# What Does This DsrE Family Surface Ask of a Binder?

The surface the binder covers has two faces. One is a helix, carrying greasy side chains between charged ones; the other is an edge strand near the end of the chain, mostly hydrophobic. The target is a DsrE family protein, and the binder is a 91-residue miniprotein. Structures and binding outcomes alike are computed here; nothing has been measured.

Target sequence: MEMKKTVFYIITGEMDRARMALMVARRSAEFKRFQDVKVILQGPSEKLLLDENPEIKDNIDFLIKNHNIDSACKFIAEQMNISDPIIKRGVELKPGGERLAALVNDDYVPLVF

Starting binder sequence: QLSLFVRIESPDMSEKEANEFKRIIREELGGKAEKLGAVAVMEDNGKYRVVVFIEKDVDNVESEEDLDKAADEVIELILKVIEAFEEFRSQ

On the target, the helix offers D16, R17, M20, M23, V24 and R27, the strand offers V109 to F113, and K4, R33 and F34 lie nearby. The binder answers with its first strand, residues 4 to 9, and its second helix, roughly residues 67 to 89. Each variant below is compared with the running best, which at first is the starting design.

## 1. Positions 5 and 67

Problem: Take two substitutions, F to L at position 5 and L to Q at position 67. Binder F5 rests against target R17, and L67 against M23. Is this variant a stronger binder, a weaker one, or no change?

Solution: Stronger binder, by prediction, so it becomes the running best. L5 still covers R17, while Q67 hydrogen-bonds to R19 and touches M20. A polar side chain plausibly suits this mixed patch, though the two substitutions are not separated.

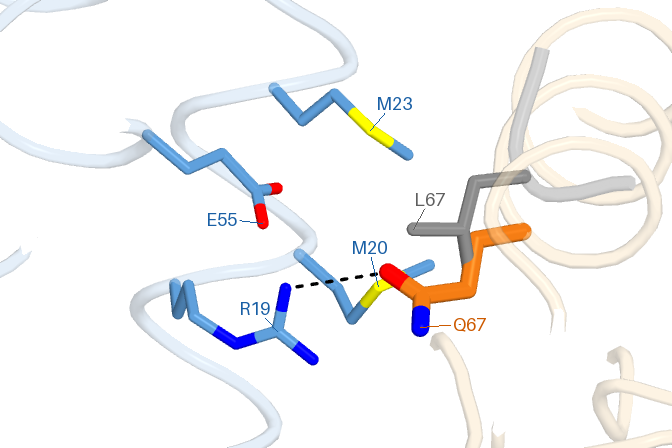
Close-up of L to Q at position 67, old side chain gray, new one orange, with target residues R19, M20, M23 and E55 in blue. These views use one predicted model apiece and draw its polar contacts as dashes; the discussion ignores those that don't recur across predictions.

## 2. Positions 7, 8, 79 and 86

Problem: Now try R to I at position 7, I to A at 8, L to Q at 79 and E to S at 86. R7 pairs backbone to backbone with target V112, I8 covers L111, L79 lies on R33 and F34, and E86 forms a salt bridge with K4. What happens to the favourability of binding?

Solution: It goes down, and far down, in the prediction; the running best is kept. I7 touches V112 without the backbone pairing, A8 only grazes P110, and S86 has no charge to offer K4. Q79 does hydrogen-bond to R33. Lost greasy contact and lost charge pairing probably both matter, but their shares are unknown.

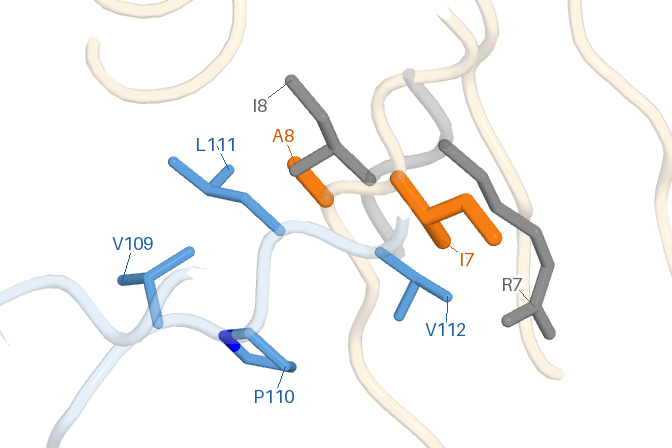
Close-up of R to I at position 7 and I to A at position 8, with target residues V109, P110, L111 and V112.

## 3. Positions 2, 4, 67 and 78

Problem: Consider L to Q at position 2, L to F at 4, Q to M at 67 and I to F at 78. L2 sits on D16 and M20, L4 on M20 and V24, Q67 bonds to R19, and I78 fills the space by F34 and L111. Does binding get better or worse?

Solution: Much worse, most likely, and the variant is dropped. The model finds no reliable placement for the binder, so there are no new contacts to read. Two larger aromatic rings may fit poorly, but nothing here tests that separately.

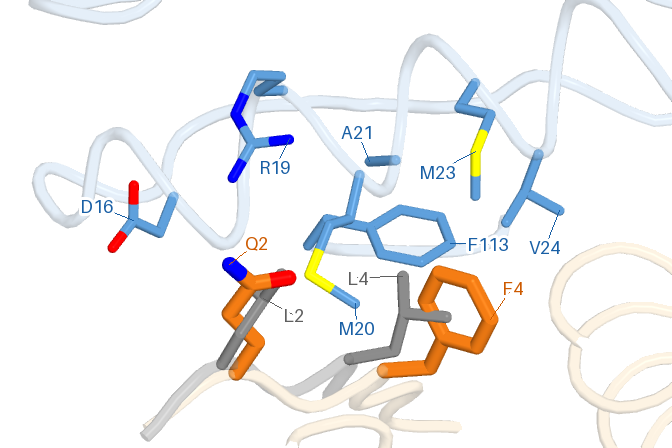
Close-up of L to F at position 4 and L to Q at position 2, with target residues D16, R19, M20, A21, M23, V24 and F113.

## 4. Positions 55 and 75

Problem: Substitute E to Q at binder position 55 and I to V at 75. Binder E55 only grazes target R17; I75 reaches V24, R27, S28 and R33. What is the consequence for target engagement?

Solution: Probably no real change in engagement, so the running best stands. Q55 still grazes R17. V75 keeps only R33, while A71 nearby picks up M23. The smaller side chain explains the shorter reach, and the prediction seems to tolerate it in this pair.

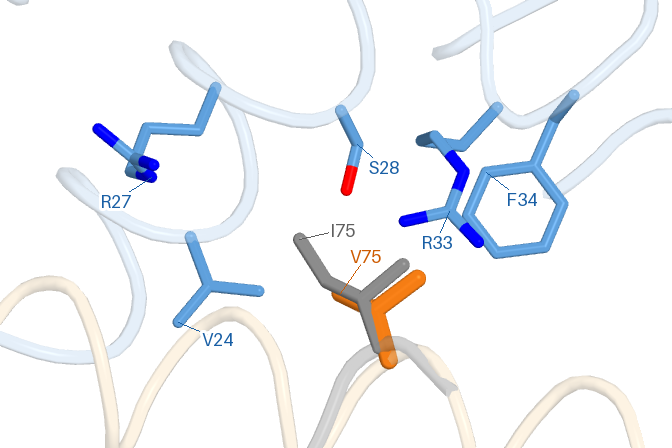
Close-up of I to V at position 75, with target residues V24, R27, S28, R33 and F34.

## 5. Positions 4 and 5

Problem: Both substitutions fall on the first strand: L to I at position 4 and L to V at position 5. L4 touches M20 and V24; L5 covers R17. Is the variant likely to gain or lose affinity?

Solution: Likely to gain affinity, according to the prediction, and it is carried forward. I4 and V5 keep the same target contacts, while S3 loses a hydrogen bond to R17. The contacts do not explain the gain; one possibility is that branched side chains favor the strand itself.

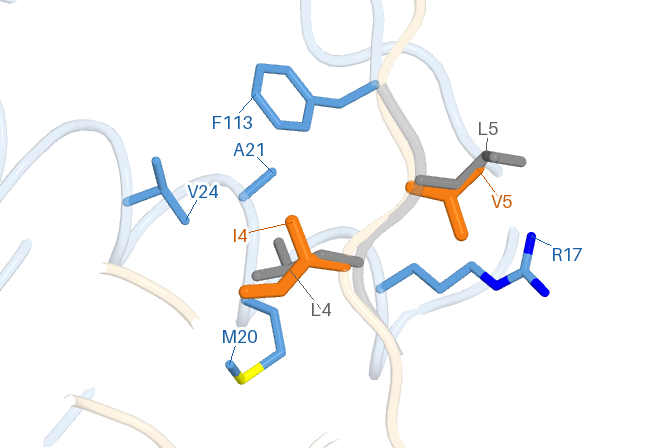
Close-up of L to I at position 4 and L to V at position 5, with target residues R17, M20, A21, V24 and F113.

## 6. Positions 68 and 76

Problem: Two acids go at once: D to L at position 68 and E to Y at position 76. D68 forms a salt bridge with target R27, and E76 with R33. Stronger, weaker, or no change?

Solution: No change of note is predicted, and the running best is retained. L68 lies against M23 and R27, while Y76 makes no lasting contact. Greasy contact at 68 may offset some of the lost charge pairing.

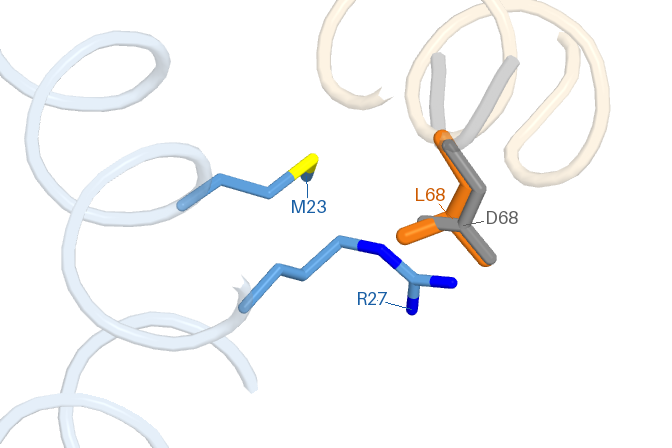
Close-up of D to L at position 68, with target residues M23 and R27.

## 7. Positions 7, 9, 24 and 68

Problem: Combine R to D at position 7, E to Y at 9, I to V at 24 and D to Q at 68. R7 pairs through its backbone with V112, E9 just grazes P110, I24 is away from the target, and D68 bridges to R27. Which way does the favourability of binding move?

Solution: It goes up, in the prediction, and this variant becomes the running best. D7 keeps the backbone pairing. Y9 adds its own backbone pairing with P110 and lies over P110 and V112. Q68 still touches R27 without the salt bridge. The added contact at Y9 is a plausible source of the gain, not an isolated one.

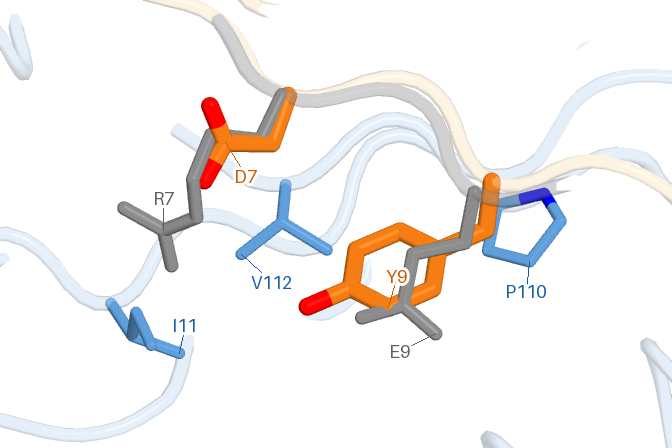
Close-up of R to D at position 7 and E to Y at position 9, with target residues I11, P110 and V112.

## 8. Positions 8 and 79

Problem: Replace I with L at position 8 and L with D at position 79. I8 covers L111; L79 lies against R33 and F34. Can you say whether binding improves or suffers?

Solution: It suffers badly, most likely, so the variant is set aside. L8 touches V109 as well as L111, and D79 gains a salt bridge with R33 but leaves F34. An acid is a poor partner for an aromatic ring, which may outweigh the new charge pairing.

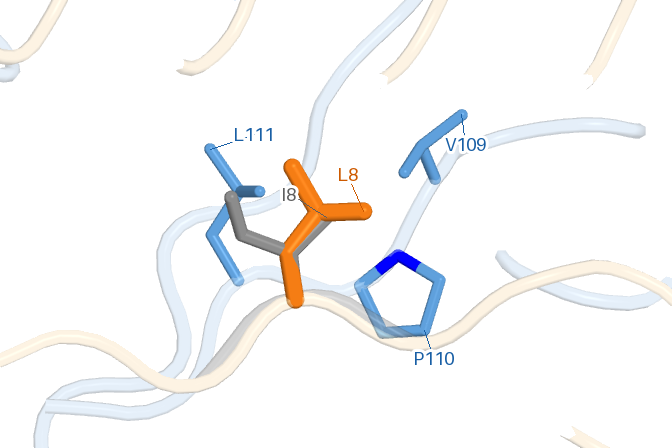
Close-up of I to L at position 8, with target residues V109, P110 and L111.

## 9. Positions 6 and 79

Problem: Try V to P at position 6 with L to I at position 79. V6 touches L111 and F113, and L79 touches R33 and F34. Predict the effect on engagement.

Solution: Probably little or no change, and the running best remains. P6 keeps F113 but gives up L111; I79 keeps both its partners. Both replacements are still nonpolar, which probably helps them pass.

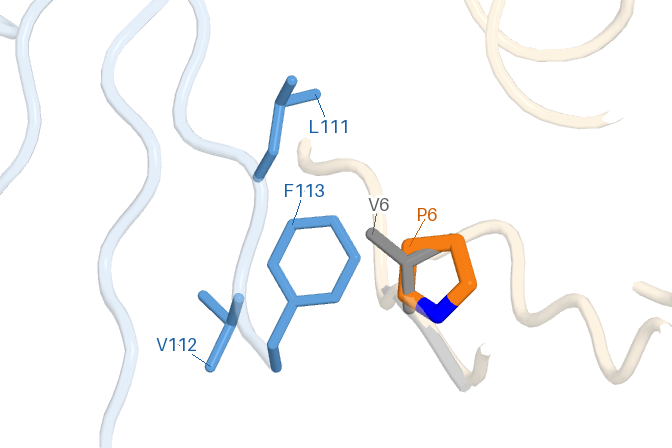
Close-up of V to P at position 6, with target residues L111, V112 and F113.

## 10. Positions 76 and 79

Problem: Shorten E to D at position 76 and again change L to I at position 79. E76 forms a salt bridge with R33; L79 shares R33 and covers F34. Does the variant gain or lose affinity?

Solution: Likely neither; predicted affinity roughly holds, and the running best is unchanged. D76 keeps the salt bridge and I79 keeps both contacts. Charge and greasiness are conserved, which fits the flat result.

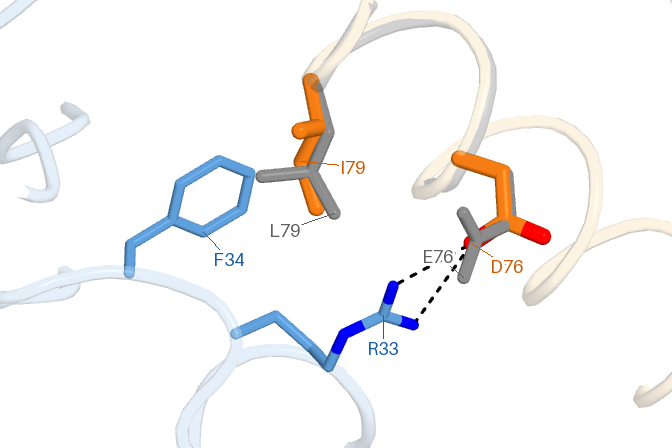
Close-up of L to I at position 79 and E to D at position 76, with target residues R33 and F34.

## 11. Positions 9, 71, 76 and 79

Problem: Here come Y to E at position 9, A to F at 71, E to D at 76 and L to E at 79. Y9 pairs with P110 and covers V112, A71 nestles by M23 and V24, E76 bridges to R33, and L79 lies on R33 and F34. Into which bin does it go: stronger, weaker, or unchanged?

Solution: Weaker binder, by a wide predicted margin; it is not kept. No dependable placement emerges, so the contacts cannot say why. Bulk at 71 and charge at 79 are both suspects.

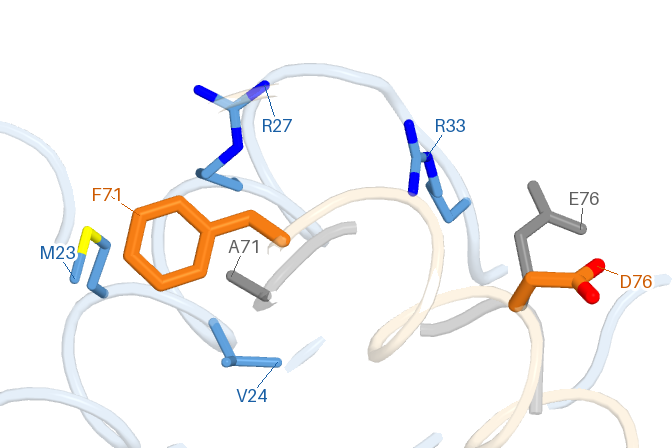
Close-up of A to F at position 71 and E to D at position 76, with target residues M23, V24, R27 and R33.

## 12. Positions 2, 4, 67 and 79

Problem: Substitute L to W at position 2, I to L at 4, Q to K at 67 and L to V at 79. L2 touches D16 and M20, I4 touches M20 and V24, Q67 bonds to R19 and covers M20 and M23, and L79 lies on R33 and F34. How is favourability affected?

Solution: It falls sharply, in the prediction, and the running best stays. Yet W2 hydrogen-bonds to D16, L4 adds F113, and K67 forms a salt bridge with target E55. On the debit side, K67 loses R19, V79 loses R33 and V5 loses R17. These contacts do not account for so large a drop.

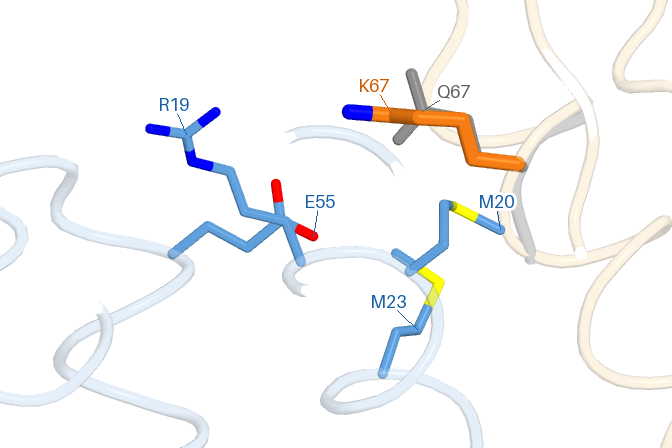
Close-up of Q to K at position 67, with target residues R19, M20, M23 and E55.

## 13. Positions 2, 4, 82 and 86

Problem: Test L to Q at position 2, I to L at 4, I to V at 82 and E to Q at 86. L2 and I4 share M20, touching D16 and V24 respectively; I82 covers K4 and V109, and E86 bridges to K4. Better or worse?

Solution: Far worse, most likely, so nothing is carried forward. Q2 bonds to D16 but leaves M20. L4 and V82 keep their contacts. Q86 touches M1 and K4 and bonds to the backbone of target E2, but it cannot form a salt bridge. That lost charge may contribute, though the contacts leave most of the fall unexplained.

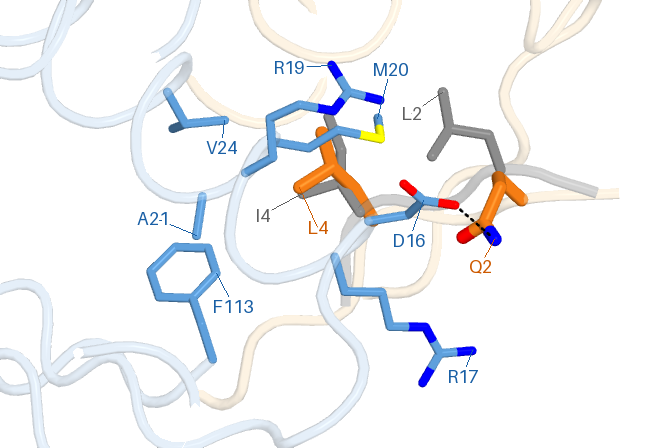
Close-up of I to L at position 4 and L to Q at position 2, with target residues D16, R17, R19, M20, A21, V24 and F113.

## 14. Positions 2, 4, 67 and 72

Problem: Now L to H at position 2, I to L at 4, Q to F at 67 and D to E at 72. L2 sits on D16 and M20, I4 on M20 and V24, Q67 bonds to R19, and D72 bridges to R27. What follows for engagement?

Solution: Probably much weaker engagement; the running best holds. H2 bonds to D16 but leaves M20, and L4 trades V24 for A21 and F113. F67 covers R19, M20 and M23 without the hydrogen bond, while E72 bridges to both R27 and R33. Y9 also loses its pairing with P110, a loss that fits a weaker interface.

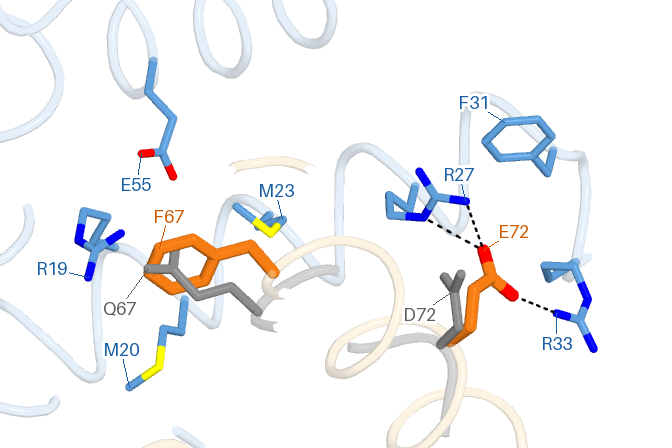
Close-up of Q to F at position 67 and D to E at position 72, with target residues R19, M20, M23, R27, F31, R33 and E55.

## 15. Positions 8 and 79

Problem: Change I to V at position 8 and L to I at position 79. I8 covers L111, and L79 covers R33 and F34. Is affinity likely to be gained or lost?

Solution: Likely neither, so the running best is not replaced; predicted affinity about holds. V8 and I79 keep every contact of the residues they replace. Similar size and greasiness probably suffice.

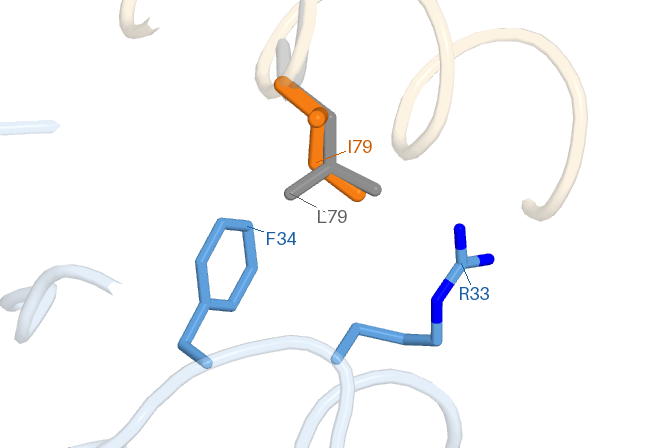
Close-up of L to I at position 79, with target residues R33 and F34.

## 16. Positions 6 and 72

Problem: Finally in this pairing, V to H at position 6 and D to Q at position 72. V6 touches L111 and F113; D72 forms a salt bridge with R27. Stronger, weaker, or no change?

Solution: Much weaker binder, by prediction, and the variant is rejected. The model again cannot settle where the binder sits. A polar ring in a greasy spot and a missing negative charge are both reasonable suspects, neither isolated.

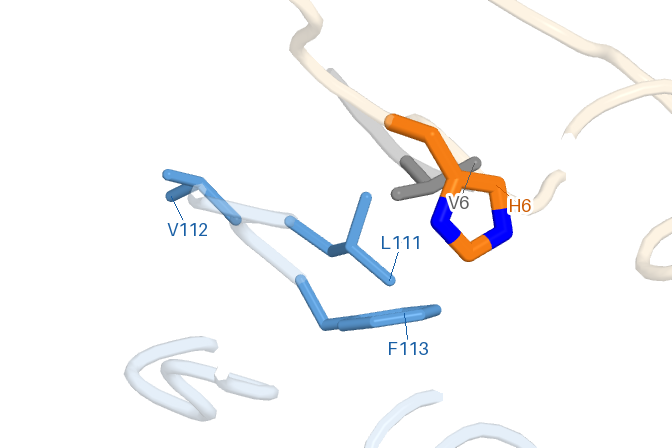
Close-up of V to H at position 6, with the variant laid onto the earlier design's pose and target residues L111, V112 and F113.

## What this target wants from a binder

The overall best is the variant from section 7, predicted to bind far better than the starting design.

Final binder sequence: QLSIVVDIYSPDMSEKEANEFKRVIREELGGKAEKLGAVAVMEDNGKYRVVVFIEKDVDNVESEEDQQKAADEVIELILKVIEAFEEFRSQ

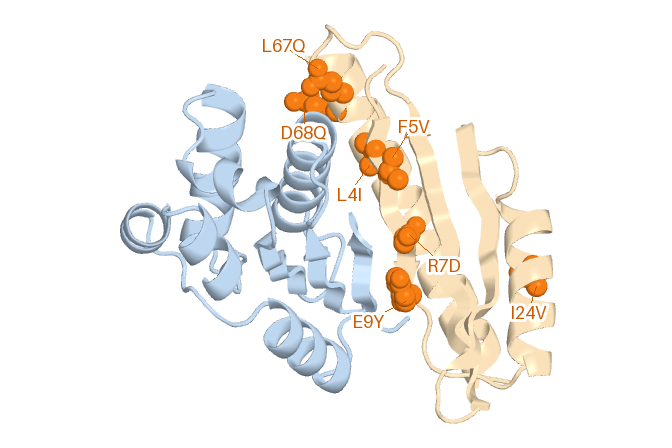
The whole final complex, target pale blue and binder pale orange, with side chains that differ from the starting design as orange spheres.

Against the target's edge strand, the predictions favor a binder strand that keeps its backbone pairing, with nonpolar residues at 6 and 8 facing L111 and F113. Valine and isoleucine both serve at 8, and proline is tolerated at 6. Y9 belongs to the best design, but its share of the gain is unproven.

Against the target's helix, they favor leucine at 2 and isoleucine at 4 around M20, and glutamine at 67, where it can reach R19. Every replacement tried at 2, and every later one at 67, sits in a variant that falls badly, always in company. Acid at 72 opposite R27 looks worth keeping, whereas the acid at 68 appears dispensable.

Around F34, position 79 wants a greasy side chain: isoleucine passes repeatedly, while variants with acid or glutamine there do poorly. Position 76 is forgiving. An acid at 86 suits K4, since both variants lacking it fall, though other substitutions accompany them. Be wary, too, of added bulk at 71 and 78, with the same doubt.

The broad lesson is that a new hydrogen bond or salt bridge does not guarantee a better prediction. Conserve the greasy contacts and the strand pairing first, then place charge where the target's lysine and arginines can meet it.